User: Which surface of this DUF6932 family protein, from an unclassified Bifidobacterium, does my 73-residue minibinder cover?

Target: MTLPTLEEFRKLEVLPYTRPSDPLSCTEEDVEGLFLFSQQRKSIWRCFMDWQKRVLRLFGSARFWLNGSFVTIKENPHDIDVVVIVSRKSFREAITLHSTEFADLTTHNDSDGNRVQPCSGMVDSFITVEEPKILGYWDNLWSSVNTDKHYLSDGITRKRYLEVTPA

Starting binder: LEVLDDIGFEPISKEQQEKLLEEAKKDPKVRKVLRILRNMLYAEKKPFKNFPEAVKLIKESIEVLEKVLEELD

Predicted structure:
């Protein structure tokens, strides 16, 4: 399955759910062709691309799952939701040898208990490991539409999310 | 320290918890890493509220980290 056109996507509002559930594989050009339909989205994507380069430098290789209101018809999402998937070895090495950079690249609570997100808040990221059970939890979560999504038509309860391959 | 890539992703045994405490006593860098992990996991606790197994795993991992860090204080 390929990404819809923007015209088709405005009618769909979300990427259609599939059985079995999995991310839709796409390129950075695919995302740029569909999801940058507002200035806010362009700003988010620019910061995501810079942040992604930092993640790849830190871990060597990684998979990126993308979700949230950015992957819907919402005009001006506040951020893009990202799960970074790395090997257990690279996770351990990164947090051990480069702990400050590791912390800067992921959503976390600061010393005052405030939630802090990368890219001045434009990227909401979690770094996880290549483990089928853990990825299954993310897949179940990210293929569901929360009832709080007032910018979507009633009755939309399931959807798909993306896996983007870096260039 | 091999247990660092299990915290948040696997149940942590009593033996692993004890080894984690021993390493954190020896090395302030390990203590810093544990605080980073706790702060990261605490920020993500909310998204999994409808998945009890994932909530349990995250909650128990945070509890291990807090116990170890409190014992060092």
């Amino acid at each position: 399955m390929t990404l819809p056109t923007l015209e088709e996507f405005r009618k769909l509002e979300v990427l259609p759910y599939t059985r079995p559930s999995d991310p839709l594989s796409c390129t950075e050009e695919d995302v740029e062709g569909l999801f940058l339909f507002s200035q806010q989205r362009k700003s988010i994507w620019r910061c995501f691309m810079d942040w992604q380069k930092r993640v790849l430098r830190l871990f060597g290789s990684a998979r990126f799952w993308l979700n949230g209101s950015f992957v819907t018809i919402k005009e001006n999402p506040h951020d893009i939701d990202v799960v970074v998937i790395v090997s257990r070895k690279s996770f351990r090495e990164a947090i051990t040898l480069h702990s400050t950079e590791f912390a800067d690249l992921t959503t976390h609570n600061d010393s005052d208990g405030n939630r802090v997100q990368p890219c001045s808040g434009m990227v909401d990221s979690f770094i996880t490991v290549e483990e089928p059970k853990i990825l299954g939890y993310w897949d179940n979560l990210w293929s569901s539409v929360n009832t709080d999504k007032h910018y979507l038509s009633d009755g939309i309860t399931r959807k798909r999310y993306l896996e983007v391959t870096p260039a | 320290l091999e247990v660092l890539d299990d915290i948040g992703f696997e149940p942590i045994s009593k033996e692993q918890q004890e080894k984690l405490l021993e390493e954190a006593k020896k090395d302030p860098k390990v203590r810093k890493v544990l605080r980073i992990l706790r702060n990261m996991l605490y920020a993500e606790k909310k998204p999994f509220k409808n998945f009890p197994e994932a909530v349990k795993l995250i909650k128990e991992s945070i509890e291990v980290l807090e116990k170890v860090l409190e014992e060092l204080d």

Reply: It covers target helices bearing R88, F91, I95, F102, Y137 and W138, along with neighboring strands bearing H108, N109, R115 and F126. All structures and binding effects here are computational predictions, not measurements. Each round is compared with the parent, the best design so far.

User: Round 1 is L4P. Binder L4, in helix 1, only grazes target F91, R92 and T96. Is the variant a stronger binder?

Reply: No, it is predicted to be far weaker, with no reliable pose. Proline lacks a backbone NH and may disrupt the helix.

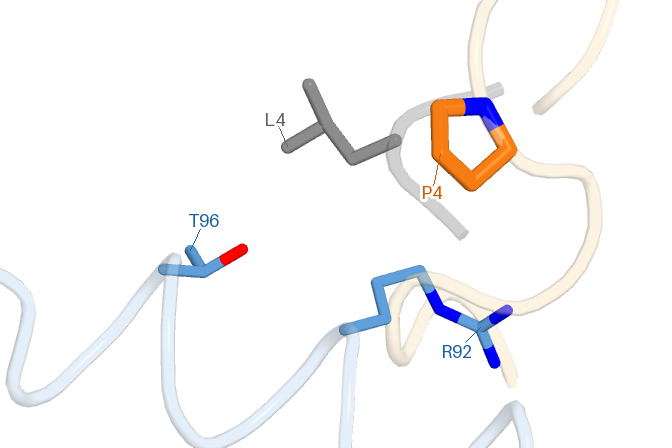
L4P on the parent's pose near target R92 and T96, with the old side chain gray, the new one orange and target residues blue. In every panel, a dashed line is a polar contact in that particular model; the description keeps to bonds found in a majority of the models.

User: Binder K32, in helix 3, hydrogen-bonds to target S99 and T100, while loop residue F51 rests on target N140 and L141. Rate K32M+F51M: helps, hurts, or neutral?

Reply: It hurts badly in the prediction, leaving the placement uncertain. An amine and an aromatic ring disappear together, so neither can be singled out.

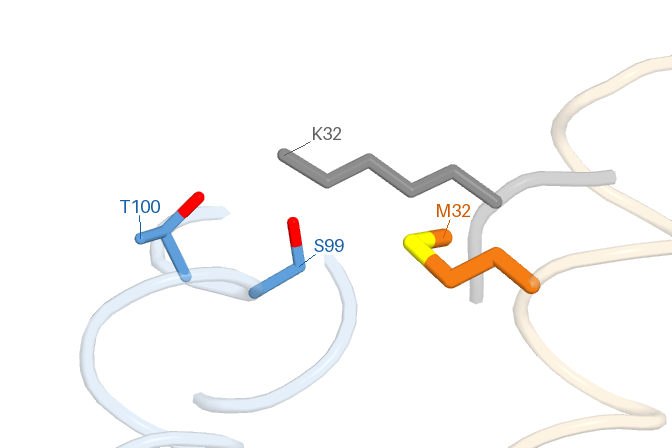
K32M on the parent's pose, beside target S99 and T100.

User: Binder E2 in helix 1 brushes target R92, and L57 in helix 4 brushes target I134. What should I expect from E2D+L57Y?

Reply: Expect diminished binding. D2 still brushes R92, and Y57 finds no lasting contact. Binder F9 shifts from target F91 and T128 toward Y137 and W138, and binder D5 loses its backbone hydrogen bond to target R88. Either mutation could be unsettling this region.

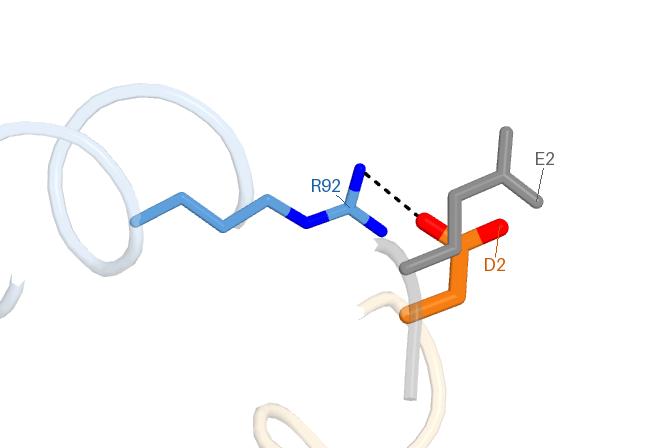
E2D near target R92, with the old binder overlaid on the new pose.

User: Binder A43, in helix 3, sits against target T107 and H108, and its backbone hydrogen-bonds to target R115. Does A43Q bind more strongly?

Reply: No, it is modelled as much weaker, without a trustworthy pose. Glutamine probably needs more room than this spot offers.

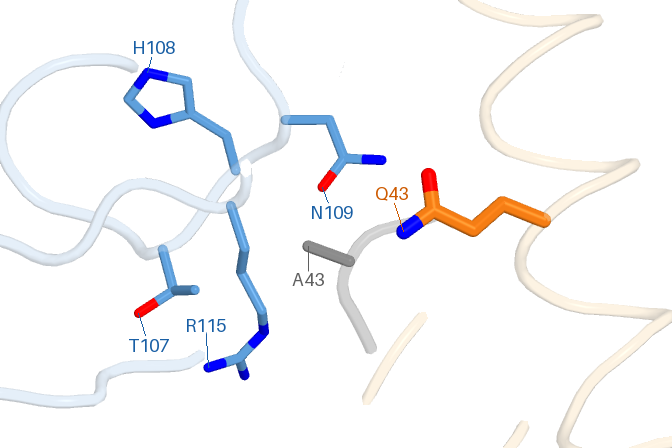
A43Q on the parent's pose, among target T107, H108, N109 and R115.

User: How does A43P rate, at that same contact with T107, H108 and R115?

Reply: It is predicted to hurt severely, and no clear pose emerges. Proline may distort the helix and misplace the backbone that meets R115.

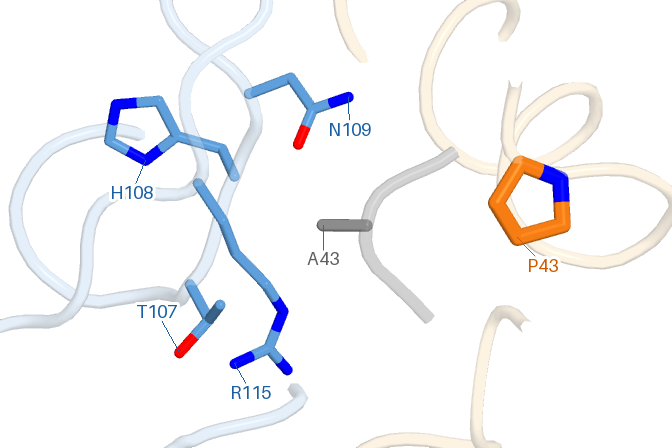
A43P on the parent's pose, among target T107, H108, N109 and R115.

User: Binder D6, in helix 1, forms a salt bridge with target R88. What is the expected effect of D6K?

Reply: It is expected to enhance binding, and it becomes the parent. K6 scarcely touches R88. Elsewhere, binder E53 gains a salt bridge to target K133, and binder F51 leaves target L141. Binder D5 and E10 already pair with R88, so a third acid may be dispensable, though the contacts don't fully explain the gain.

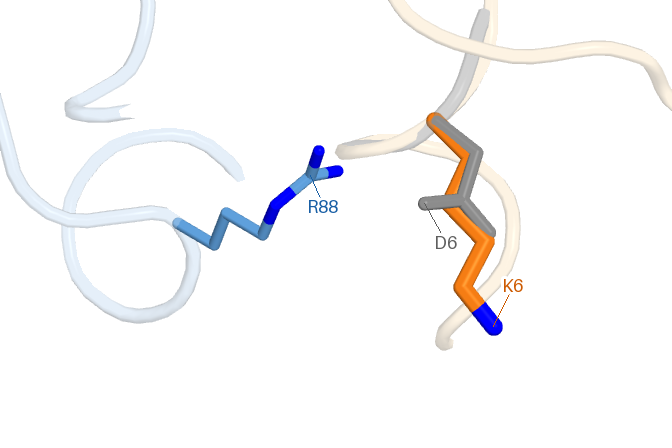
D6K beside target R88.

User: On this parent, A43G removes the methyl lying against target T107 and H108. Is that a stronger binder?

Reply: No, the prediction is far weaker, with no dependable pose. Glycine likely sacrifices both snug packing and helix stability.

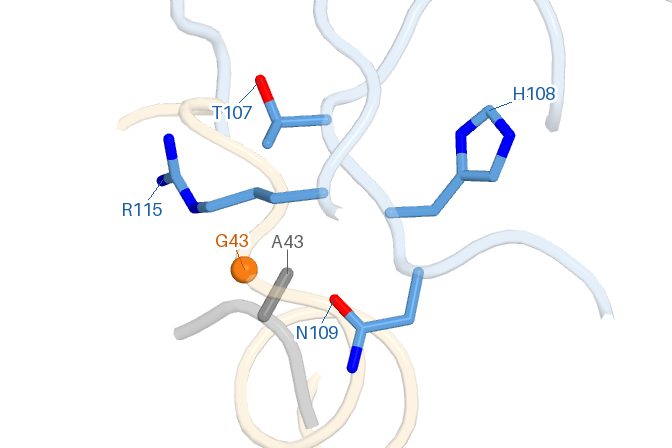
A43G on the parent's pose, among target T107, H108, N109 and R115.

User: Rate L4T+A43S. Binder L4 skims target F91, R92 and T96, and A43 meets target T107, H108 and R115.

Reply: The pair hurts greatly in the model, and docking is uncertain. Both replacements are more polar and less helix-friendly, but their effects can't be separated.

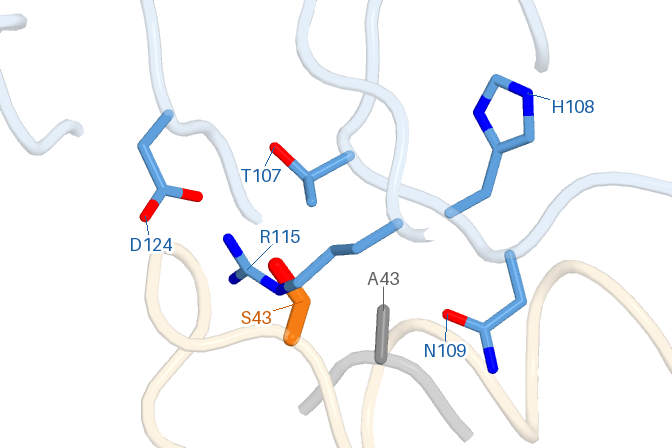
A43S on the parent's pose, with target T107, H108, N109, R115 and D124.

User: What about L4E alone, at that light contact with F91, R92 and T96?

Reply: Binding is expected to fall sharply, with no reliable pose. Glutamate suits helices, so helix breaking can't explain every loss here. Leucine may provide hydrophobic support for the binder's fold or docking.

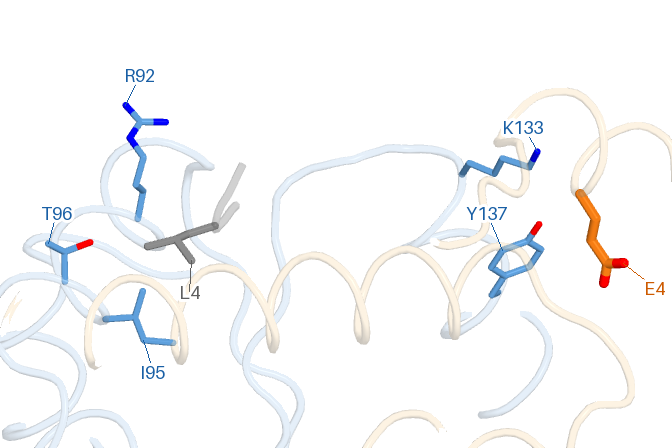
L4E on the parent's pose, with target R92, I95, T96, K133 and Y137.

User: Binder F9, in a loop, nestles among target F91, F126, T128, V129 and I134. Is F9P stronger?

Reply: No, it is predicted to be much weaker and can't be placed with confidence. Proline probably underfills this largely hydrophobic patch while constraining the loop.

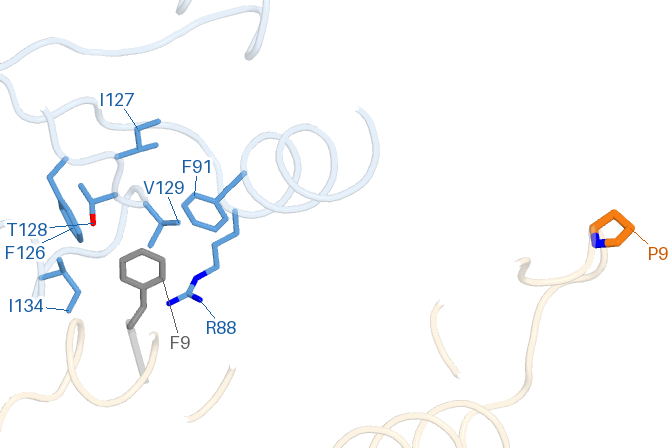
F9P on the parent's pose, with target residues including F91, F126, V129 and I134.

User: Rate A43P again, now on the D6K parent, where alanine still meets target T107, H108 and R115.

Reply: It again hurts heavily in the prediction. A pose forms, but P43 holds no steady contact. Binder P47 reaches target W138, while binder E44 leaves target F126 and the E53 salt bridge goes. This fits a displaced end of helix 3.

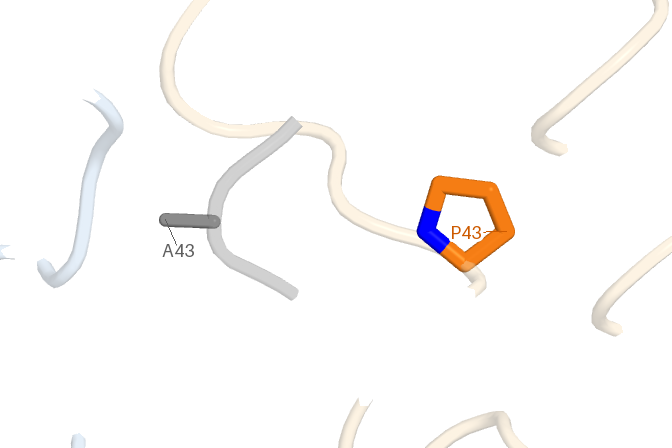
A43P with the old binder overlaid on the new pose, where no target residue is near enough to draw.

User: Binder F9 fills the patch around target F91, V129 and I134, and Y42 in helix 3 leans on target N109. What should F9L+Y42F do?

Reply: Little effect is expected. L9 keeps only V129 and I134, F42 retains N109, and binder M40 loses target T106 and F126. A smaller hydrophobe and the missing hydroxyl seem tolerable together.

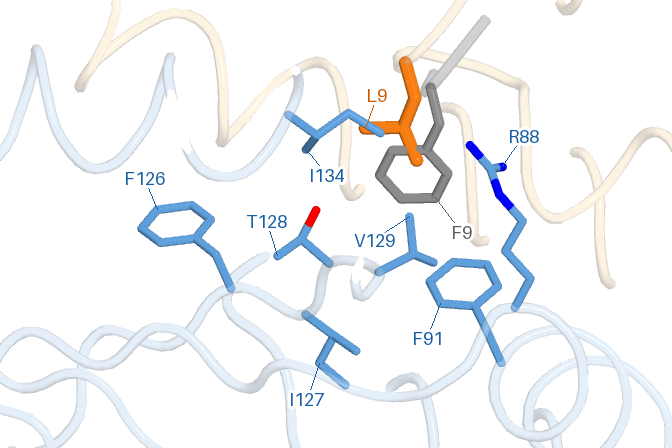
F9L with target residues including F91, F126, V129 and I134.

User: Is F9Y+F51H stronger? Binder F9 occupies that same patch, and F51 lies on target Y137 and N140 in this parent.

Reply: No, it is predicted to bind about as well. Y9 packs against target I134, Y137 and W138, hydrogen-bonding to W138, and H51 touches target L141. Binder E10 loses its salt bridge to target R88, so gains and losses may cancel.

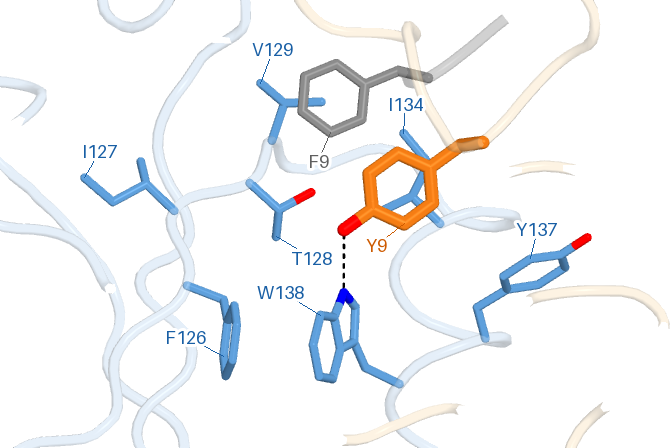
F9Y with target residues including I134, Y137 and W138.

User: Rate A43Y, which puts a ring where alanine meets target T107, H108 and R115.

Reply: The model says it hurts greatly and gives no credible pose. Crowding is likely. With the other substitutions, this suggests the site needs a small, helix-friendly residue.

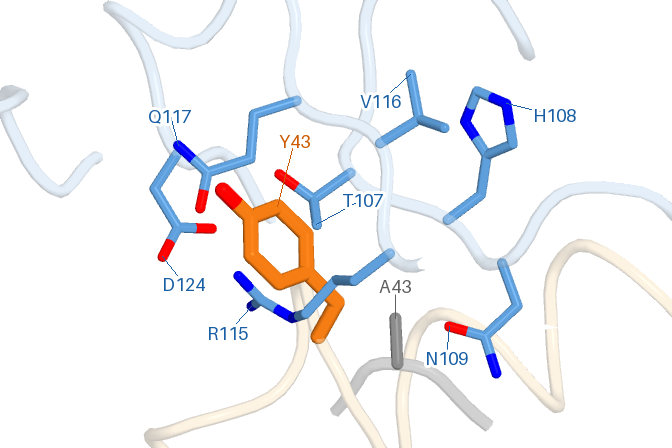
A43Y on the parent's pose, with target residues including T107, H108 and R115.

User: Binder K32 now hydrogen-bonds to target T100, and L37, also in helix 3, presses on target F91 and I95. What is expected of K32T+L37Y?

Reply: A large drop in binding is expected, with the pose unresolved. Tyrosine could crowd F91 and I95, or threonine could weaken the helix, but neither is isolated.

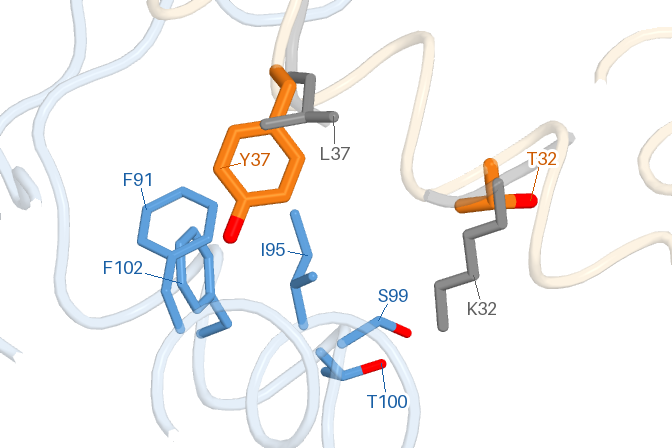
K32T+L37Y on the parent's pose, with target F91, I95, S99, T100 and F102.

User: Binder D5, in helix 1, forms salt bridges with target R88 and R92, plus a backbone hydrogen bond to R88. E44, in helix 3, rests on target F126. Is D5I+E44Q stronger?

Reply: No, predicted binding is about the same. I5 packs against target R88 and V129, and Q44 against F126 and W138. Binder F9 loses several contacts, but binder E2 picks up a salt bridge to R88, perhaps standing in for D5.

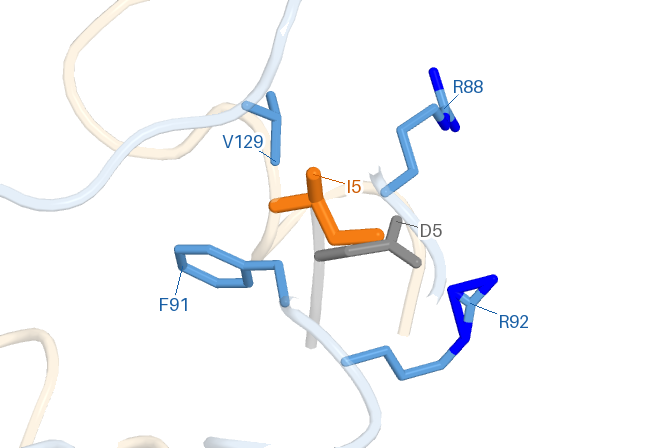
D5I with target R88, F91, R92 and V129.

User: Rate L37K, at the leucine touching target F91 and I95.

Reply: It is predicted to be neutral. K37 keeps both contacts, probably using its long hydrocarbon stem while its charge points toward water.

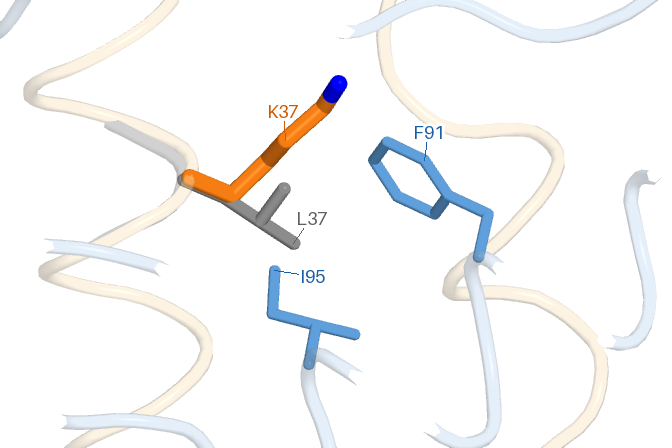
L37K beside target F91 and I95.

User: What should I expect from K32L+E44V? Binder K32 hydrogen-bonds to target T100, and E44 lies against target F126.

Reply: Expect enhanced binding, and both mutations join D6K in the parent. L32 just grazes target S99, while V44 packs against target F126 and W138. Binder F51 regains target L141, though E53 loses its salt bridge. Valine plausibly suits the aromatic surface better than a charged residue does, but the two mutations share the credit.

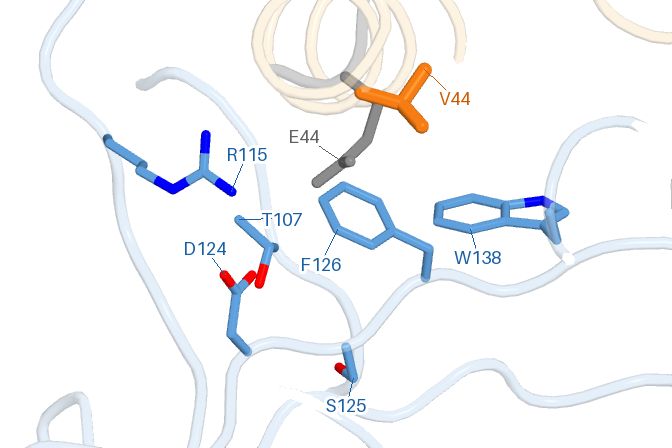
E44V with target residues including R115, D124, F126 and W138.

User: Binder E2 still only brushes target R92. Is E2Q a stronger binder?

Reply: No, it is predicted to bind about as well, so the parent stays. Q2 also brushes R92, suggesting that charge matters little at this edge.

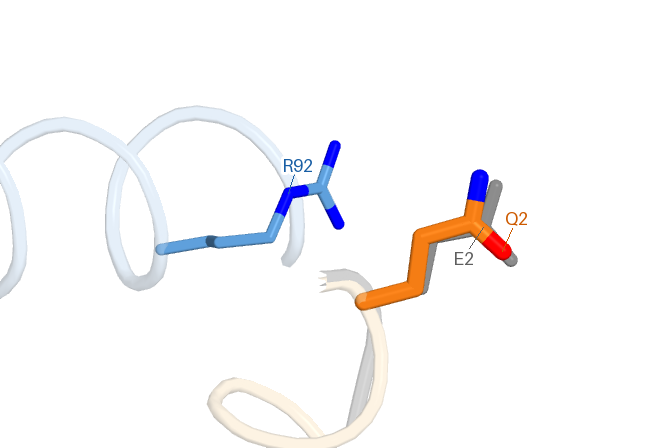
E2Q near target R92.

User: Which design comes out best overall?

Reply: D6K+K32L+E44V, which is predicted to bind far better than the start and has a confidently modelled interface.

Final binder: LEVLDKIGFEPISKEQQEKLLEEAKKDPKVRLVLRILRNMLYAVKKPFKNFPEAVKLIKESIEVLEKVLEELD

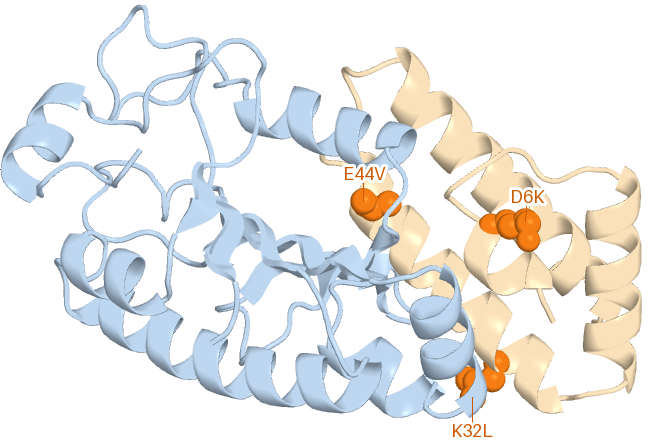
The final complex, with the target pale blue, the binder pale orange and the changed side chains as orange spheres.

User: What does this target want from a binder?

Reply: The predictions favor a largely hydrophobic face with polar anchors. Binder helix 3 sets V33 and L37 against target I95, I36 against S99 and A103, and M40 against F102, while N39 hydrogen-bonds to the backbone of target N109. Alanine is preferred at binder position 43, beside target T107, H108 and R115.

Binder F9 covers the patch around target V129 and I134, where leucine or tyrosine also passes in paired mutations. Binder V44, F48 and F51 extend the nonpolar cover over target F126, Y137, W138 and L141. Binder D5 and E10 supply acids for target R88, although D5 appears replaceable and position 6 does better as lysine. Leucine at 32 with valine at 44 is favored as a pair.

The predictions argue against proline at binder positions 4, 9 and 43, against glycine or bulky side chains at 43, and against a negative charge in place of L4, however little that leucine touches the target.